Scientist: The target is a putative transcriptional regulator from Shewanella, or possibly one domain of it: MELNNKLFYQISLLHRVFRRDAQNILTNELNVTLEMLSILQILSESGAMPQQQLADLLFIEKSSMKRNIDKLVAREYVVADYGLEKNRKIITISDKGNQVRMRGKQIMLQQESSWLQHLPEEEQQSLMASISTLVKGQIDGFN

The starting binder is a nanobody: DVQLVESGGGLVQPGGSLRLSCAASESLSIFASLAWYRQGPGEQRELVAVIYGLGLKEYADSVKGRFTISRDNAKNMVYLLMSNLRPEDTAVYYCNRLGMKPWGQGTQVTVSS

Predicted structure:
Amino acid sequence: MELNNKLFYQISLLHRVFRRDAQNILTNELNVTLEMLSILQILSESGAMPQQQLADLLFIEKSSMKRNIDKLVAREYVVADYGLEKNRKIITISDKGNQVRMRGKQIMLQQESSWLQHLPEEEQQSLMASISTLVKGQIDGFN
Amino acid sequence: DVQLVESGGGLVQPGGSLRLSCAASESLSIFASLAWYRQGPGEQRELVAVIYGLGLKEYADSVKGRFTISRDNAKNMVYLLMSNLRPEDTAVYYCNRLGMKPWGQGTQVTVSS
Repeated sequence: MELNNKLFYQISLLHRVFRRDAQNILTNELNVTLEMLSILQILSESGAMPQQQLADLLFIEKSSMKRNIDKLVAREYVVADYGLEKNRKIITISDKGNQVRMRGKQIMLQQESSWLQHLPEEEQQSLMASISTLVKGQIDGFN
Repeated sequence: DVQLVESGGGLVQPGGSLRLSCAASESLSIFASLAWYRQGPGEQRELVAVIYGLGLKEYADSVKGRFTISRDNAKNMVYLLMSNLRPEDTAVYYCNRLGMKPWGQGTQVTVSS
């Protein structure tokens, strides 16, 4: 099939299959989604921040971010409260949320390692370098 | 893992000014939220100023108009410029990423005649 010879089509397939499998494992082991794990990770790295900033950084639509935050609050993985000037909601990761984040990170690293073990290490490094170059070229200043 | 070290405290008369500094042990994300807290004698630690990753700043009502938070990403520094100081501003001041632990030693600010 001609699409099978297109690099971007193959990347799209890889992404879809990896996400499906990762989401299944996270749901079964931790009852969290990939989006929830990403939210917890950003908060752990950057500290508490406005809910809208989280949505912008993760490219998540406003309504979807609200639903994710409501679920995370209900599970006590984050705390939502108003900032000092009381005009925006600030999201803070809790100790319980950080424990779930660390477990989820370990699962994701094991998942990635399992997928990459079929490639020689030098090919893994070359693939990473090539993809990073393409990404940087398209979203300059993303870093 | 990132350590933040406060400095610049001291003894100052009412109406005076001080600039507090906070040095990060390594480069911080430009999206990190950085904050100054203070704890007076026998009091709980309170948030006094925050600068969010996109540059938005917020202040507690007690210091608004007198304190200015800023950051210098090239130097991995956060600052708190305190003006028109009052005895009630006497406290140990702490810097951290908003909502994060652990706390540093802080820097003492004493406002007294």

Numbering runs sequentially along each chain, with no antibody scheme. Where do they meet?

Colleague: The site covers target residues L43 to P50, the helical Q53, D56 and L57, the loop from G83 to R88, and a strand bearing I90 and T92. The binder's CDR1 and CDR3 meet the stretch around target S46 and A48, while CDR2 reaches from Q53 across to the loop. All the structures and binding changes here are a model's predictions, not observations.

Scientist: What happens with F31Y+G53H+M100N?

Colleague: It ranks lower. Binder Y31 keeps the old contacts with target Q53 and L57, and H53 now rests against Q53. However, the shorter, polar N100 gives up methionine's packing on target S44 and G47. Binder S33 also loses its backbone hydrogen bond to target S46, and L54 leaves Q53. These losses probably outweigh the gain, so the parent sequence stays.

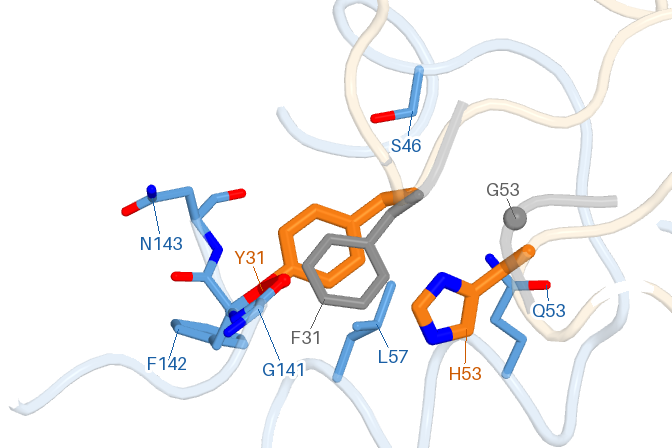
F31Y and G53H near target S46, Q53 and L57, with old side chains gray, new ones orange and target residues blue. Each close-up shows one of several predicted models, with close polar atoms joined by dashes; the text counts only contacts that most of the models share.

Scientist: And S29D+S33K+E58G?

Colleague: That is predicted to be very damaging, and the binder cannot be placed reliably. In the parent sequence, S33 hydrogen-bonds to the backbone of target S46 and A48, where a long lysine may not fit. Glycine removes the carboxylate with which binder E58 reaches target R88 and the L84 backbone. Binder S29 only grazes the target.

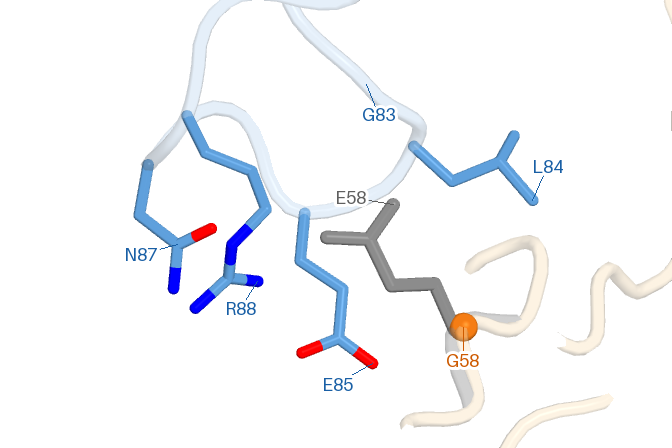
E58G overlaid on the parent's pose, near target L84, E85 and R88.

Scientist: How does Y52I+L98S fare?

Colleague: It ranks far lower, with no dependable bound structure. Binder Y52 ordinarily lies against target P50 and I90, and L98 against A48. Exchanging a broad ring for isoleucine and leucine for serine plausibly strips nonpolar contact from both patches.

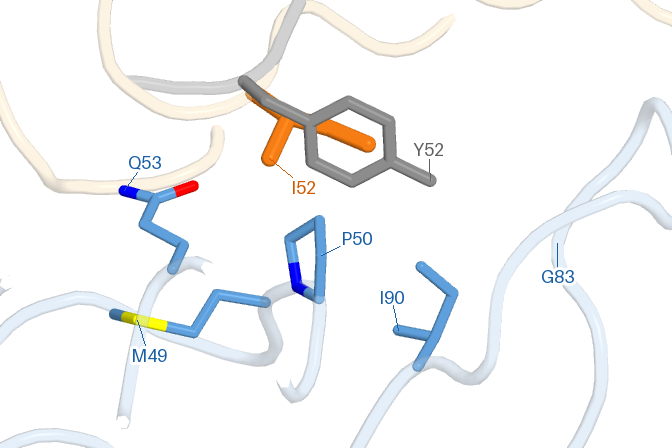
Y52I superimposed on the parent's pose, beside target M49, P50 and I90.

Scientist: What about Y52N+Y59F+L98F?

Colleague: The prediction is severely damaging, and the binding mode is unresolved. Small, polar asparagine seems a poor substitute for the ring on target P50 and I90. Binder Y59 bonds to target E85 through its backbone, which phenylalanine retains, and F98 stays hydrophobic. That makes Y52N a suspect, though it isn't isolated.

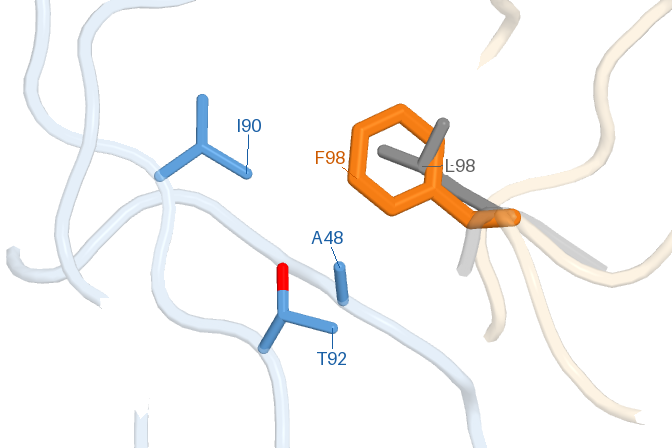
L98F laid onto the parent's pose, near target A48, I90 and T92.

Scientist: What does A32K+L54K+E58D do?

Colleague: It ranks far below the parent sequence and yields no trustworthy pose. The lysines put charges where binder A32 touches target S46 and L54 touches Q53. Aspartate preserves the charge of binder E58 but is one carbon shorter, so it may fall short of target R88.

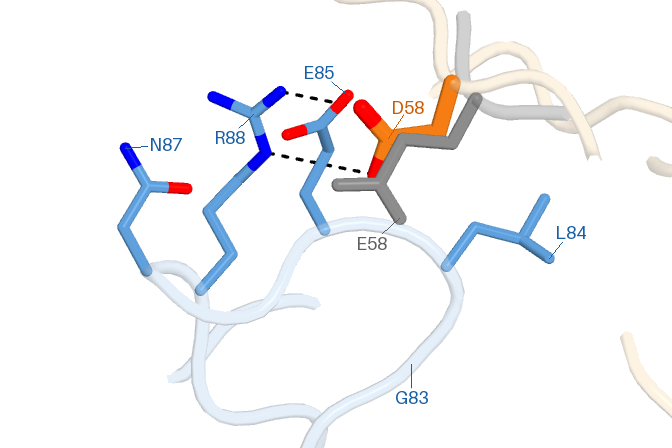
E58D near target L84, E85 and R88.

Scientist: And the trial with S33A+L54P+K101S?

Colleague: It is predicted to be damaging, and its placement is uncertain. Alanine lacks the hydroxyl that binder S33 can offer the backbone of target A48, and proline may bend CDR2 where L54 meets target Q53. Binder K101 hardly contacts the target.

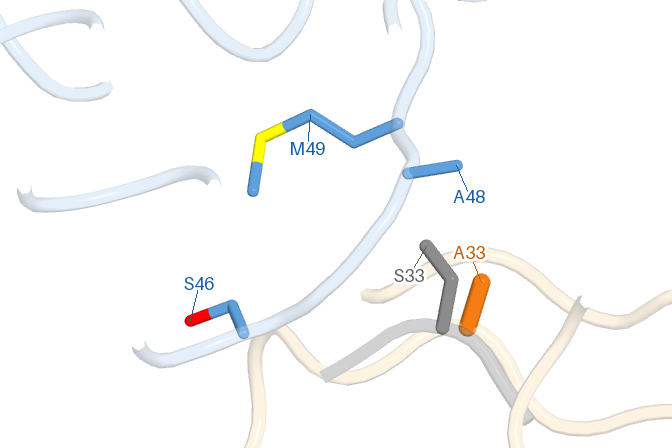
S33A beside target S46, A48 and M49.

Scientist: What comes of K57I+G99N?

Colleague: This pair is predicted to be advantageous. Binder G99 only brushes target T92, whereas N99 packs against A48 and T92 and hydrogen-bonds to T92. An amide suits a threonine neighbour, so this is the likelier source of the gain, even with binder Y59 losing its bond to target E85. Binder I57, like the lysine, scarcely reaches E85. Both edits enter the parent sequence.

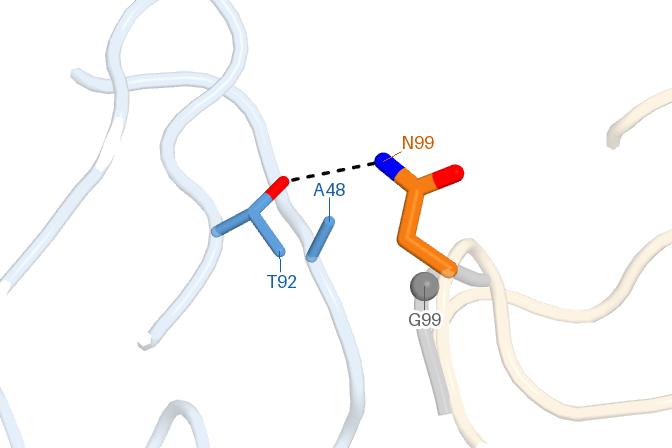
G99N next to target A48 and T92.

Scientist: How about L54G+L98Y?

Colleague: It is predicted to be tolerated, ranking about level. Binder Y98 keeps the backbone pairing and packing with target A48 and extends to I90. Meanwhile G54 almost loses touch with target Q53, binder F31 loses its bond to Q53, and A32 comes off target S46. Gains and losses may cancel, and neither edit is kept.

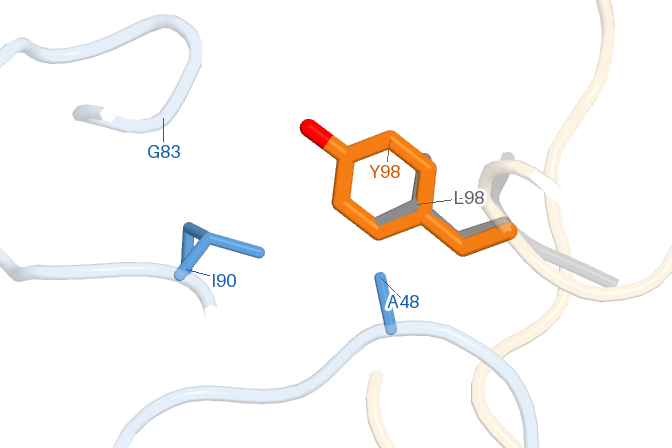
L98Y near target A48, G83 and I90.

Scientist: What is the prediction for L28E+A32Y+G53P?

Colleague: It ranks higher. Binder P53 puts a nonpolar ring against target M49 and L57, where glycine offered no side chain, and may also stiffen CDR2. Its neighbour L54 gains a backbone hydrogen bond to target Q53 and packing on D56. Binder Y32 rests on target E45 in place of alanine's contact with S46, and F31 switches its backbone bond from Q53 to S46. Position 28 makes no lasting contact either way. The credit can't be divided, and all three edits join the parent sequence.

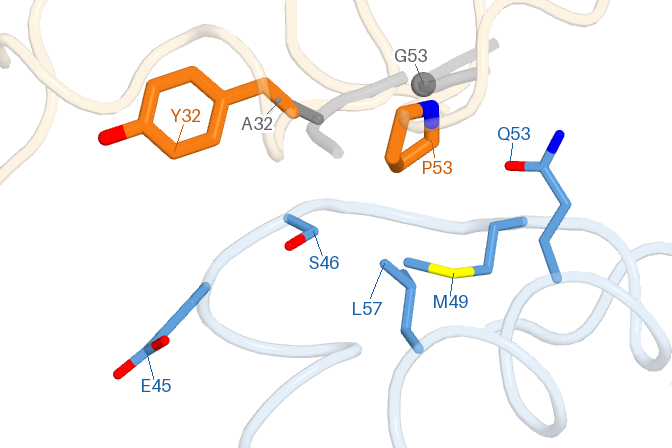
G53P and A32Y among target E45, S46, M49, Q53 and L57.

Scientist: And P53L+L56Y?

Colleague: This one ranks lower. Binder L53 still touches target M49 and L57, but Y56 lies on target Q53, whereas leucine lay on R88. The salt bridge from binder E58 to R88 disappears, as does L54's packing on target D56. Losing proline's rigidity or adding a bulky ring could each unsettle CDR2.

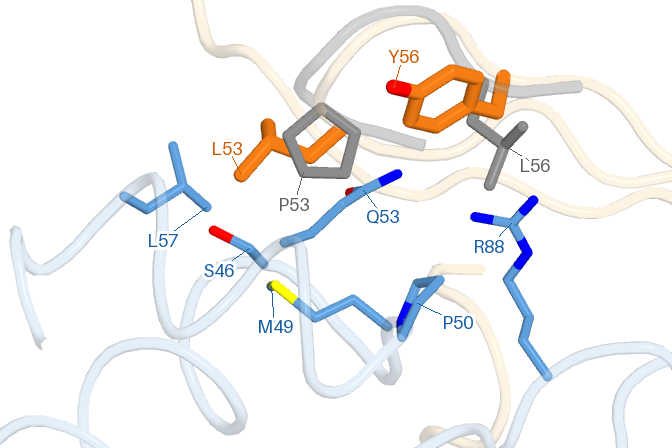
P53L and L56Y with target M49, Q53, L57 and R88.

Scientist: Where does Y52T+L54A land?

Colleague: Far below the parent sequence, without a credible docked arrangement. Binder Y52 now spans target M49, P50 and I90, and L54 lies along Q53, D56 and L57. Both edits shrink those side chains. Since glycine at 54 is tolerated in an earlier combination, the missing tyrosine is the likelier cause.

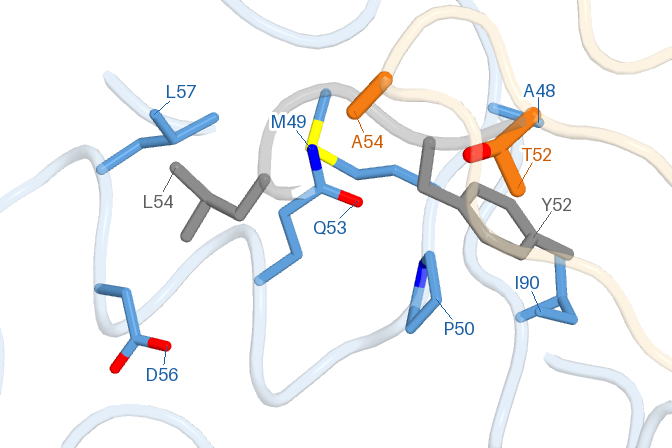
Y52T and L54A near target M49, P50, Q53, L57 and I90.

Scientist: What about S33I+Y52V+L56W?

Colleague: The combination is predicted to be highly damaging, and the model settles on no clear complex. Isoleucine brings branched, nonpolar bulk to where binder S33 bonds with the target backbone. Valine offers target P50 and I90 less surface than tyrosine, and tryptophan may crowd target R88.

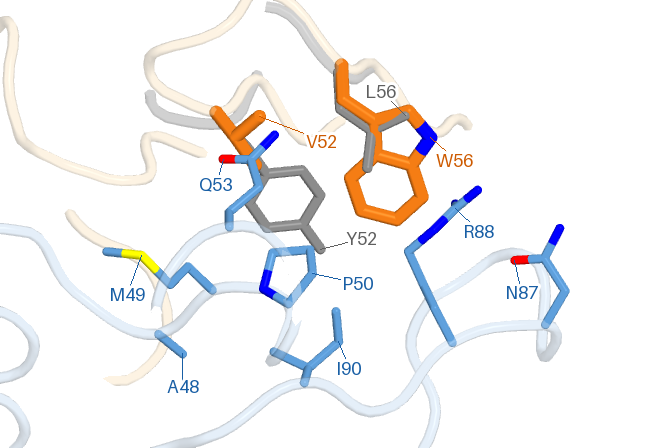
Y52V and L56W placed on the parent's pose, near target P50, R88 and I90.

Scientist: How does S33A+L98I do?

Colleague: It ranks much lower, and its orientation on the target is unclear. Binder S33 and L98 both hydrogen-bond to the backbone of target A48. Losing the serine hydroxyl while adding a branch next to the main chain at 98 could disturb that anchor from both sides.

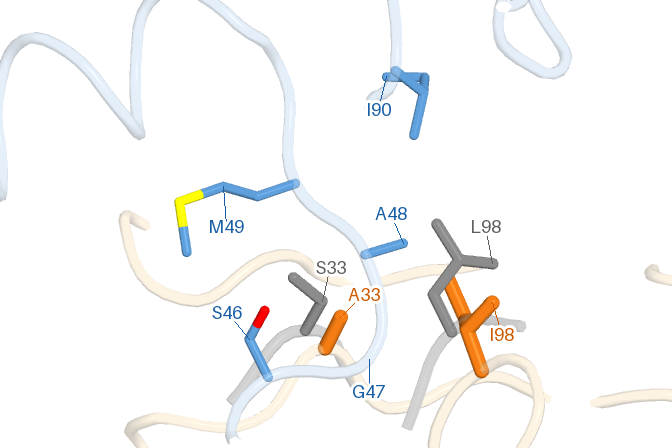
S33A and L98I around target S46, G47 and A48.

Scientist: And F31M+V50I+E58R?

Colleague: A large drop in predicted binding. Binder M31 keeps the backbone bond to target S46, and I50 gains packing on L84. Binder R58 forms a salt bridge with target E85, but it faces the like charge of R88 and loses glutamate's bond to the L84 backbone. Binder K64 also loses its bridge to E85. The charge reversal probably costs more than it brings.

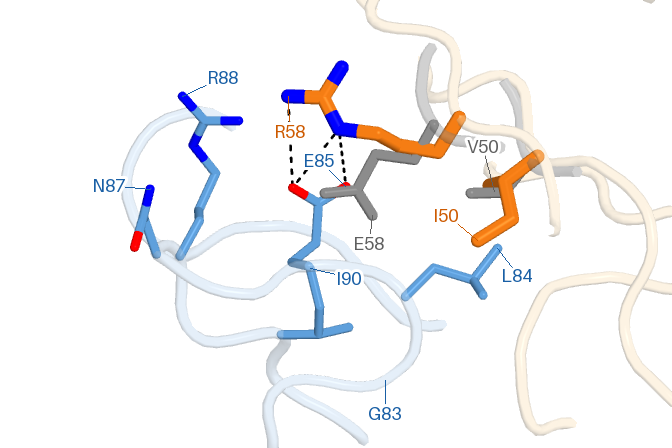
E58R and V50I near target L84, E85 and R88.

Scientist: What does Y52S+L56F give?

Colleague: It is predicted to be strongly damaging, with no convincing fit to the target. Serine is too small to cover target M49, P50 and I90 as binder Y52 does, and a rigid phenylalanine may suit target R88 less well than leucine. Either could contribute.

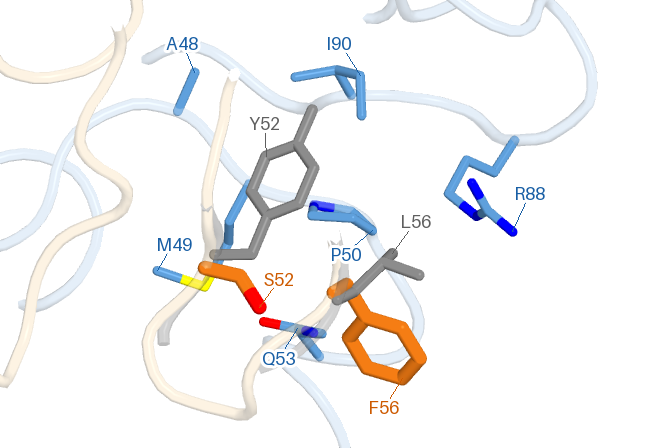
L56F and Y52S overlaid on the parent's pose, near target P50, R88 and I90.

Scientist: Which design is best overall?

Colleague: The one carrying L28E+A32Y+G53P+K57I+G99N. It ranks far higher than the start, with moderate confidence in its predicted interface: DVQLVESGGGLVQPGGSLRLSCAASESESIFYSLAWYRQGPGEQRELVAVIYPLGLIEYADSVKGRFTISRDNAKNMVYLLMSNLRPEDTAVYYCNRLNMKPWGQGTQVTVSS

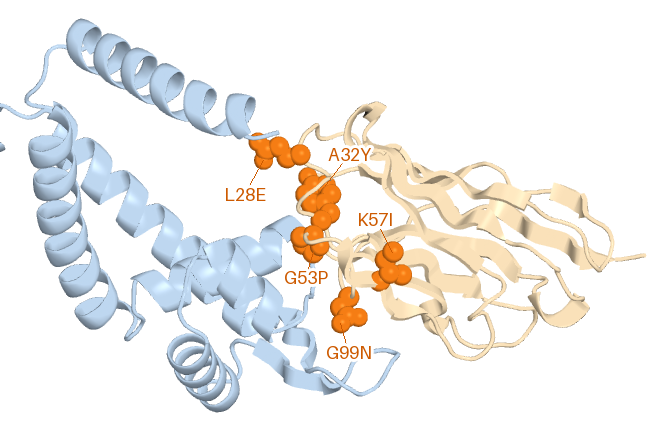
The final complex, with the target pale blue, the binder pale orange and side chains that differ from the start as orange spheres.

Scientist: So what does this target want from a binder?

Colleague: The predictions favor backbone hydrogen bonds around target S46 and A48, with a small hydroxyl-bearing serine at binder 33 and leucine at 98, where tyrosine also appears tolerable. They favor nonpolar cover for target M49, P50, L57 and I90, supplied by the ring of binder Y52 and a compact P53, with L54 alongside. The charged target loop suits binder E58 opposite R88, K64 opposite E85, and leucine at 56. At the edges, the preferred design has binder N99 bonding to target T92, Y32 on E45, R97 bonding to the S44 and E45 backbone, and M100 over S44 and G47.

They disfavor smaller, nonaromatic residues at binder 52, replacing S33, aromatics at 56, and shortening or reversing the charge of E58. Every trial combines edits, so these are inferences, best supported where a pattern recurs, as at 52, 33 and 58.